# Substitutions in a nanobody against a Thalassospira DUF2635 protein

A lone tyrosine sits among the many acidic side chains of this site on a DUF2635 domain-containing protein from Thalassospira. All structures and outcomes here come from a prediction model, and real binding may differ.

Target sequence: MTNKVNVVPGKDGLKVRTENGARHIRPKGESVSLTSYYRRRIAAGDLKQVKDLPEETHEPDTPVAEEEVTLGSLLKTLDYSDQAQATEDGKPSLTYLSDILNRRVTRKEVDAALKEMEA

Starting nanobody: QVQLVESGGGLVQAGGSLRLSCAASGNIRRIESMGWYRQTPGSQRELVATIHYYEGRFAGNTNYVDSVKGRFTISGDNAKNTVYLQMSSLKPEDTAVYYCNLLARLYGSSRYRYYWGQGTQVTVSS

A model of the two together, with the target as the first chain:
């Protein structure tokens, strides 16, 4: 089992790099593997280990780890060259869309979504 | 039970290049696609590029937002479930947090879902 812990910056505004150095630990905190790098950051007070990450009213720019698929989002990435994803006459496959979305999708719904994407 | 490990972001001068990578792992039953989105403060996430996964390989059509066509290239390493975004001719307006995106179905689930990385900052100075 991975030994994960929840950490927050030790003070407001403190920037602490992730172990790979590519970014900083989020101001509201995140879960990390408790490696020697992170143990040192906690011991130094740069990070603080917490039982639960703070829950606040999330603004629209807060990252979401998991998200429901929408028809619009799926249509933006459709591969029209794949006969499973598009019909022979170049329309999105209702069978494919229904399978990914796990619900019945109608041609009318697809046409409306495509029209909105052209705006 | 899904992990997306992003790397390659950073600070670069206008006209420069960066290569982002994202490796997917976990109890993934089927990958449908992977891609990159970006976001600036106060804006919605914008699709940057996607690549579809066919028969155990990243192949098929790619989609790019118009503002990056000809400058950015998405590709995949099938053996590693990893995608790359090669960014060239970078402009200050490319400055954003770049998020890896996975469209996949996990073992034990009847549904595909999007999974998102934690994001990596790309900053292009003039």
């Amino acid at each position: 089992m991975t030994n994960k812990v929840n950490v927050v910056p030790g003070k407001d505004g403190l920037k602490v790099r992730t172990e790979n150095g590519a970014r900083h630990i989020r101001p509201k905190g995140e879960s990390v593997s408790l490696t020697s790098y992170y143990r040192r950051r906690i011991a130094a007070g740069d990070l603080k280990q917490v039982k639960d990450l703070p829950e606040e009213t999330h603004e629209p720019d807060t990252p979401v780890a998991e998200e429901e698929v929408t028809l619009g989002s799926l249509l933006k990435t459709l591969d029209y060259s794949d006969q499973a994803q598009a019909t022979e006459d170049g329309k999105p496959s209702l069978t494919y869309l229904s399978d990914i979305l796990n619900r019945r999708v109608t041609r009318k719904e697809v046409d409306a979504a495509l029209k909105e994407m052209e705006a | 039970q899904v992990q997306l490990v992003e790397s390659g972001g950073g600070l670069v001068q206008a006209g420069g290049s960066l290569r982002l990578s994202c490796a997917a792992s976990g109890n993934i039953r089927r990958i449908e696609s992977m891609g990159w989105y970006r976001q600036t403060p106060g804006s919605q996430r914008e699709l940057v590029a996607t690549i579809h996964y066919y028969e155990g390989r990243f192949a098929g059509n790619t989609n790019y937002v118009d503002s990056v066509k000809g400058r950015f290239t998405i590709s995949g390493d099938n053996a590693k479930n990893t995608v790359y975004l090669q960014m060239s001719s970078l402009k200050p307006e490319d400055t954003a947090v770049y998020y890896c995106n996975l469209l996949a179905r996990l073992y034990g689930s009847s549904r595909y879902r999007y999974y998102w990385g934690q994001g990596t900052q790309v900053t292009v100075s003039s």

Numbering is sequential along each chain, without an antibody scheme. Each candidate is built from and compared with the reference, the best binder so far.

## Y54H/Y114F

Y54H/Y114F is predicted to leave binding about the same, so the reference stays. In the binder's CDR3, Tyr114 pairs its backbone with target Glu67, lies against Glu67, Val69 and Ser73, and hydrogen-bonds to that serine. Phenylalanine gives up the serine bond but reaches target Thr77, possibly an even trade. Binder position 54, in CDR2, has no steady partner either way.

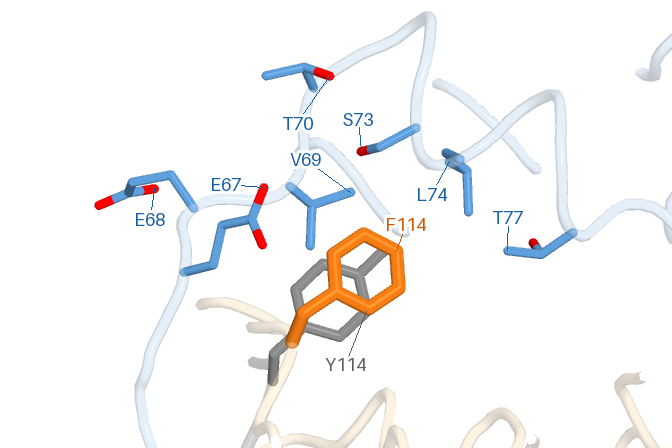
Y114F, with the old side chain gray, the new one orange, and target residues including Glu67, Val69, Ser73 and Thr77 blue. Dashes in these pictures mark polar contacts in a single prediction; the text follows the consensus of the predictions, so the two can differ.

## S110R/Y114D

S110R/Y114D is expected to be a much weaker binder. Binder Ser110 only grazes target Asn102, whereas Tyr114 is well seated, and the candidate cannot be placed reliably. Aspartate would remove the ring and put negative charge beside target Glu67, a plausible cause, though Arg110 may contribute.

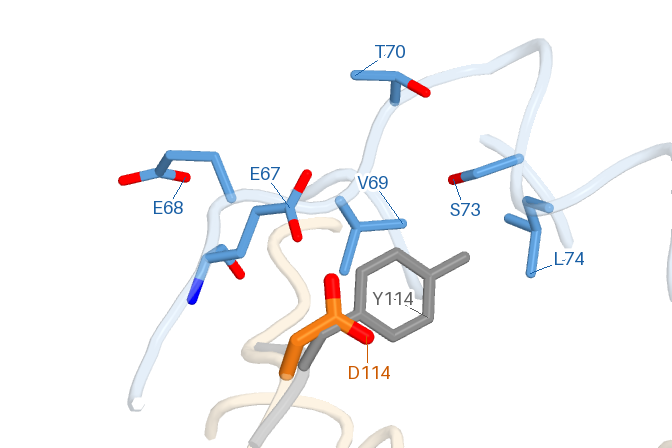
Y114D overlaid on the reference pose near target Glu67, Val69 and Ser73.

## H52G/Y112R

H52G/Y112R is predicted to impair binding severely. In the reference, binder His52 hydrogen-bonds to the backbone of target Thr77, and binder Tyr112 covers target Ile100. No dependable complex emerges, perhaps because glycine lacks a side chain and arginine suits a hydrophobic partner poorly.

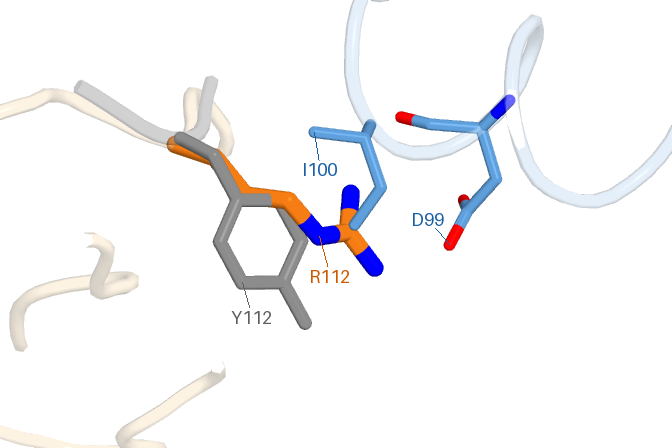
Y112R overlaid on the reference pose beside target Asp99 and Ile100.

## T50S/Y54T

With T50S/Y54T, predicted binding is essentially unchanged, and neither substitution is kept. Serine lacks the methyl group of binder Thr50 and loses its contact with target Thr77, which therefore seems dispensable. Binder position 54 remains without a consistent contact.

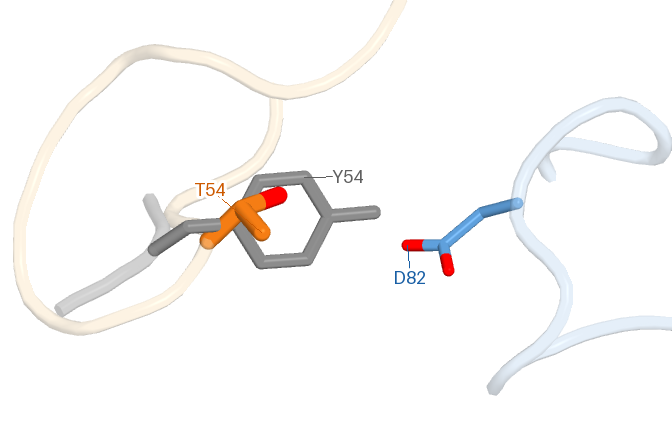
Y54T near target Asp82, with the old binder overlaid on the new pose.

## H52D/Y114F

H52D/Y114F is expected to be a weaker binder. Its placement is uncertain, so the old bonds to target Thr77 and Glu67 cannot be followed. Since Y114F is tolerated alongside Y54H, suspicion falls on binder Asp52, which brings a carboxylate to an acidic surface.

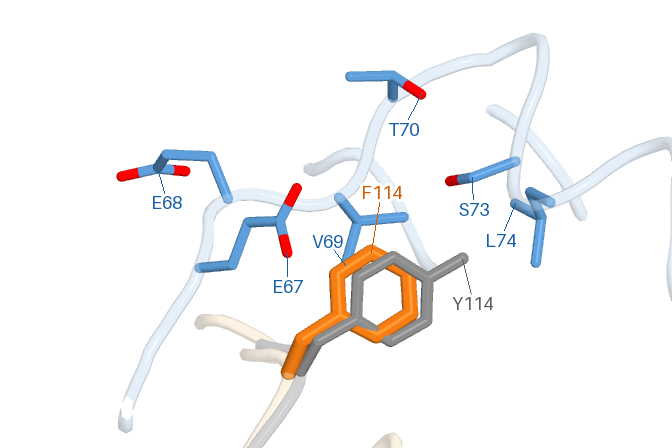
Y114F overlaid on the reference pose near target Glu67, Val69 and Ser73.

## H52F/Y114W

H52F/Y114W makes little difference to predicted binding and is not adopted. The pose shifts, and binder Phe52 trades histidine's hydrogen bond for packing against target Asp79 and Gln85. Binder Trp114 keeps tyrosine's interactions and adds target Thr77, suggesting room for a larger ring.

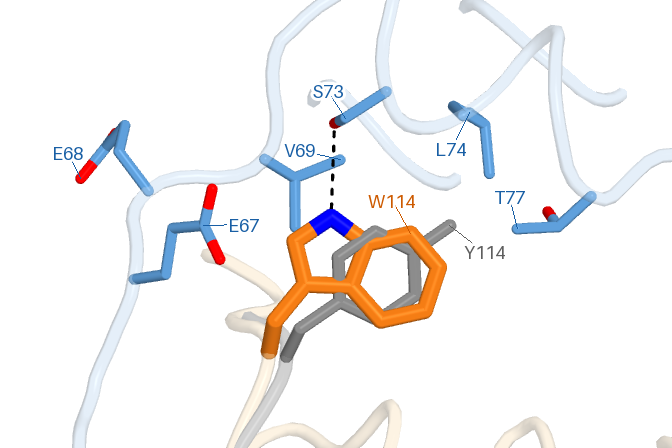
Y114W by target Val69, Ser73 and Thr77, with the old binder overlaid on the new pose.

## Y54F/Y114K

Y54F/Y114K is predicted to impair binding greatly. The candidate finds no convincing arrangement on the target. Binder Tyr54 has no steady contact to lose, so Lys114 is the likelier cause: despite the nearby acids, a flexible cation may replace the ring against target Val69 poorly.

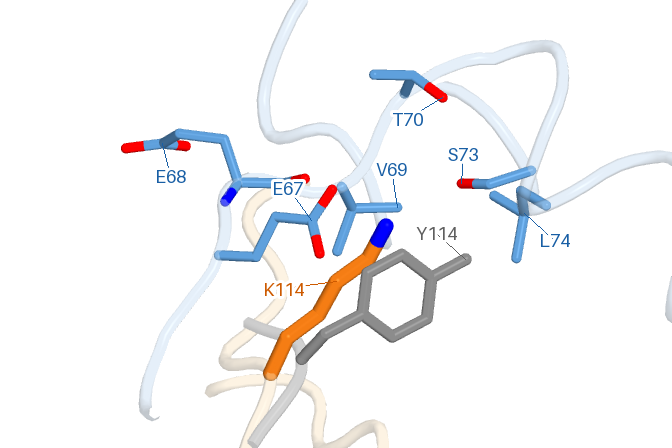
Y114K overlaid on the reference pose near target Glu67, Glu68 and Val69.

## E32N/Y112F

E32N/Y112F is predicted to improve binding and becomes the reference. In a shifted pose, binder Asn32 in CDR1 keeps glutamate's hydrogen bond to target Tyr96, with less packing there and on Ile100. Binder Phe112 covers that isoleucine as tyrosine does. Shedding negative charge near an acidic target may help, as may a less polar ring, but the effects are not separated.

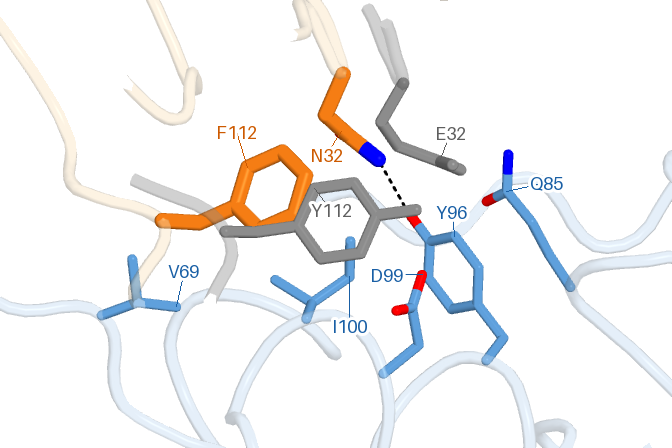
E32N/Y112F with target Tyr96, Asp99 and Ile100.

## H52W/Y114F

H52W/Y114F is expected to be a stronger binder, and both substitutions carry forward. Binder His52 now only brushes the target, whereas tryptophan rests against target Asp79 and Gln85. Binder Phe114 again exchanges the bond to target Ser73 for contact with Thr77. Elsewhere, binder Asn63 meets target Asp79, while binder Tyr54 leaves target Asp82. The broad indole plausibly fills space that histidine cannot, although the gain belongs to the pair.

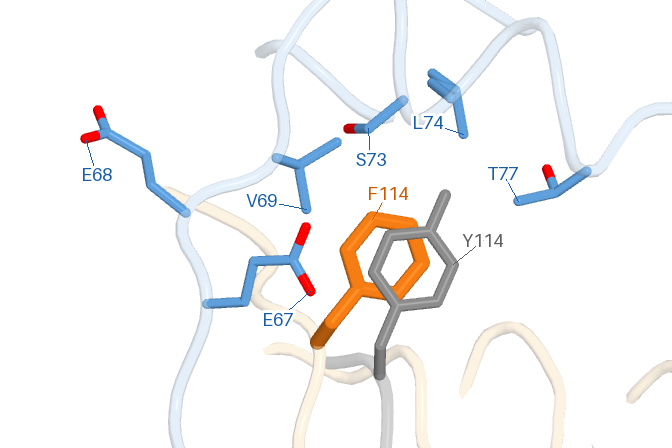
Y114F among target Glu67, Val69, Ser73 and Thr77.

## R30L/Y115S

R30L/Y115S is predicted to impair binding sharply. Leucine abolishes the salt bridge from binder Arg30 to target Asp99. Binder Tyr115 lies across target Val64 and Glu66, while serine only skims target Ala65 and Glu66. Lost charge pairing and lost packing could both matter.

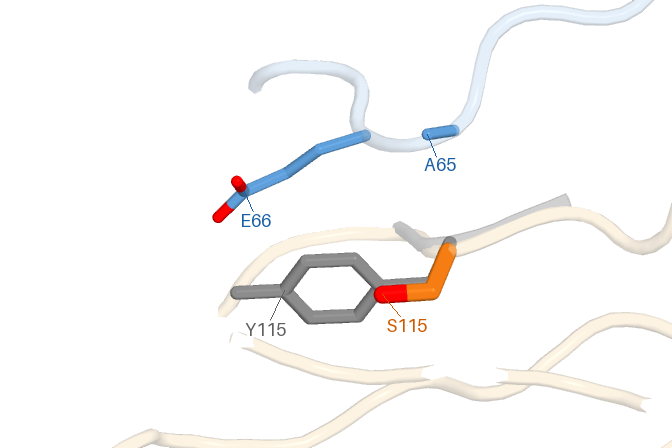
Y115S beside target Ala65 and Glu66, with the old binder overlaid on the new pose.

## F112Y/F114Y

Restoring both hydroxyls with F112Y/F114Y is expected to give a weaker binder. Binder Tyr112 still covers target Ile100, and binder Tyr114 regains the bond to target Ser73 but loses Thr77. The pose moves, separating binder Asn63 from target Asp79. Here the hydrogen bond apparently does not repay the lost packing.

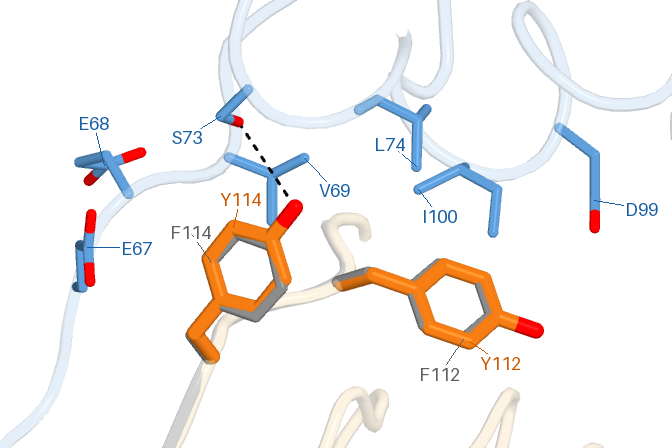
F112Y/F114Y with target Val69, Ser73 and Ile100, the old binder overlaid on the new pose.

## R111L/F112Y

Predicted binding holds level with R111L/F112Y, and the reference stands. Binder position 111 swaps a salt bridge to target Glu68 for faint contact with Leu101 and Asn102, while binder Tyr112 stays on target Ile100. Binder Arg30 also loses its bridge, and Trp52 gains a hydrogen bond to target Tyr96. Neither bridge appears essential, and position 112 seems to accept either ring.

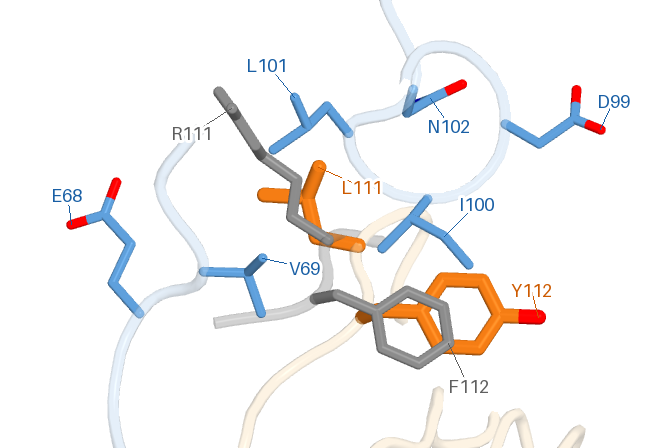
R111L/F112Y with target Glu68, Ile100, Leu101 and Asn102.

## R113L/Y115P

R113L/Y115P is expected to be a far weaker binder. In the reference, binder Arg113 forms a salt bridge with target Glu66, which binder Tyr115 also touches. The candidate has no trustworthy pose. Leucine removes the charge, and proline may distort the binder strand that pairs with target Ala65 and Glu67.

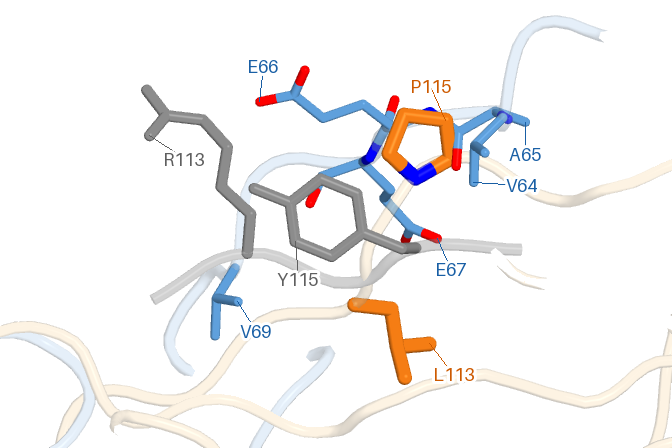
R113L/Y115P overlaid on the reference pose along target Val64, Ala65, Glu66 and Glu67.

## N32R/F114R

N32R/F114R is predicted to impair binding heavily. As the pose shifts, binder Arg32 exchanges the bond to target Tyr96 for a salt bridge with Asp99. Binder Arg114 keeps the backbone pairing and hydrogen-bonds to target Thr77, but the ring's packing disappears. New polar contacts seem insufficient to replace what is lost.

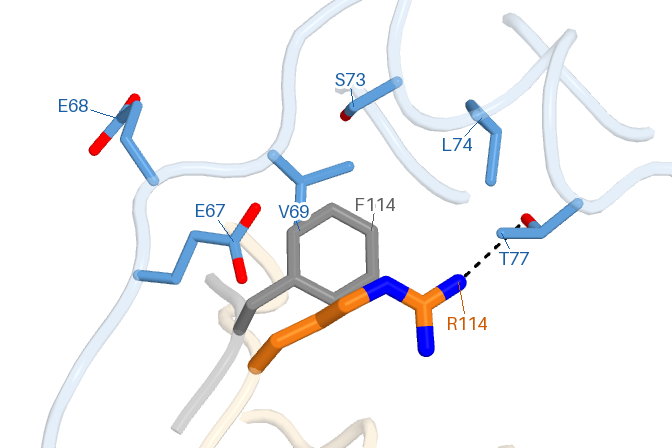
F114R among target Glu67, Val69, Ser73 and Thr77.

## N32W/Y115H

A much weaker binder is expected from N32W/Y115H. With no reliable placement, explanations are tentative. Tryptophan may crowd target Tyr96 and Ile100, where binder Asn32 fits, and histidine may cover target Val64 and Glu66 less well than tyrosine.

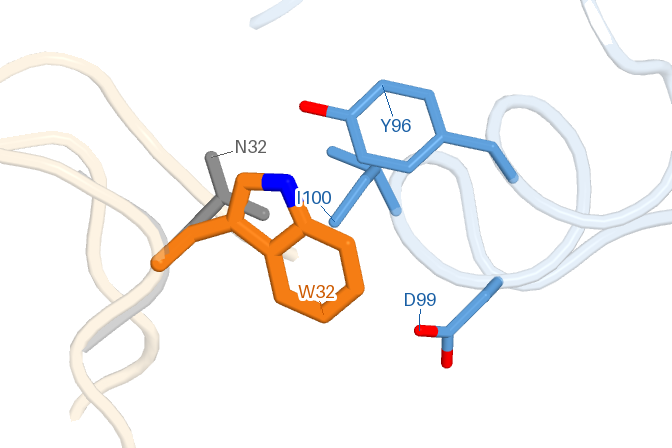
N32W overlaid on the reference pose near target Tyr96, Asp99 and Ile100.

## Y53L/S109R

Y53L/S109R is predicted to improve binding and takes over as the reference. Binder Ser109 has no steady partner, but the longer arginine lies against target Glu55 and forms a salt bridge with it. Binder Asn32 gains packing on target Tyr96, while binder Phe114 loses target Ser73. The bridge is the likeliest explanation, since binder position 53 makes no consistent contact either way, though an indirect effect of leucine remains possible.

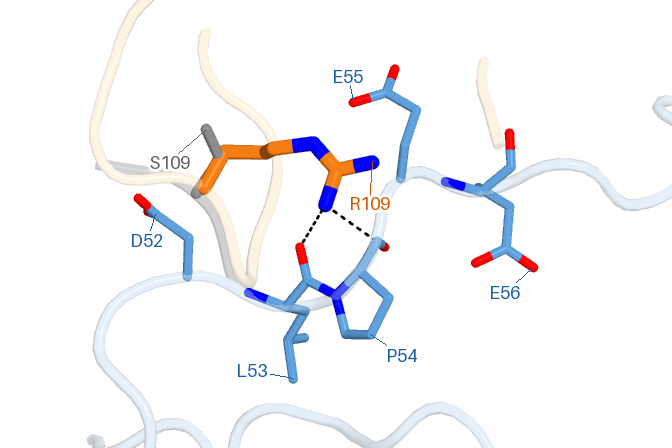
S109R near target Asp52, Glu55 and Glu56, with the old binder overlaid on the new pose.

## W52D/F112Y

W52D/F112Y is predicted to impair binding drastically. Binder Trp52 rests on target Asp79 and Gln85 and hydrogen-bonds to Tyr96. Aspartate instead bonds to target Gln85 and sits near the like charge of Asp82. Binder Tyr112 keeps target Ile100, but the pose shifts: the binder's Arg30 bridge and Asn32 packing on target Tyr96 go, while its Leu103 and Phe114 gain contacts. Because F112Y is tolerated alongside R111L, repulsion and the missing indole are the probable causes.

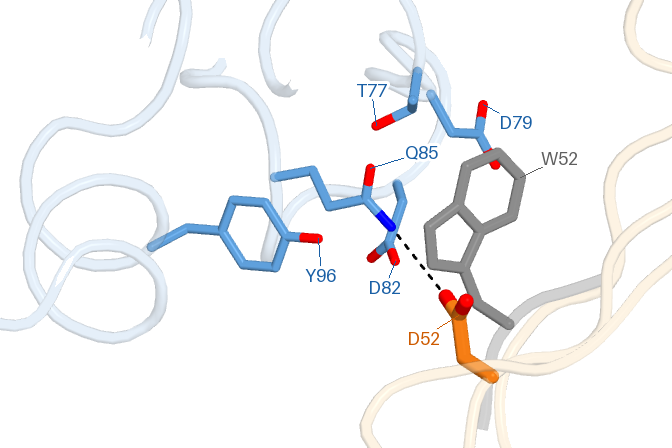
W52D among target Asp79, Asp82, Gln85 and Tyr96.

## E32N/H52W/Y53L/S109R/Y112F/Y114F

The best design carries these substitutions and is expected to be a far stronger binder than the start, with moderate confidence in its modelled interface.

Final sequence: QVQLVESGGGLVQAGGSLRLSCAASGNIRRINSMGWYRQTPGSQRELVATIWLYEGRFAGNTNYVDSVKGRFTISGDNAKNTVYLQMSSLKPEDTAVYYCNLLARLYGRSRFRFYWGQGTQVTVSS

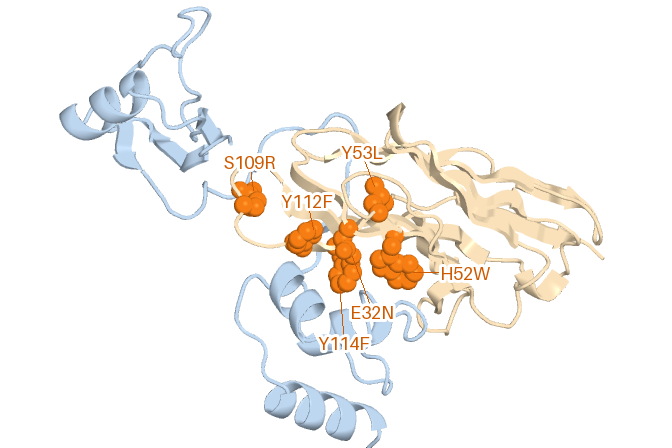
The final complex, target pale blue and binder pale orange, with side chains that differ from the start as orange spheres.

The predictions favor a binder strand whose positions 114 and 116 pair with the backbone of target Glu67 and Ala65. Along it, they favor an aromatic ring at 112 against target Ile100 and another at 114 against target Val69, with paired phenylalanines preferred to paired tyrosines. Binder Arg113 and Tyr115 seem worth keeping around target Glu66.

Beyond the strand, the favored binder has a small neutral Asn32 bonded to target Tyr96, a broad Trp52 over target Asp79 and Gln85, and Arg109 reaching target Glu55. These preferences are all inferred from paired substitutions.

The predictions disfavor candidates with aspartate or glycine at binder position 52, bulky residues at 32, a replacement for Tyr115, or either charge at 114. Positive charge appears useful on this acidic target where it adds a contact without displacing an interface ring.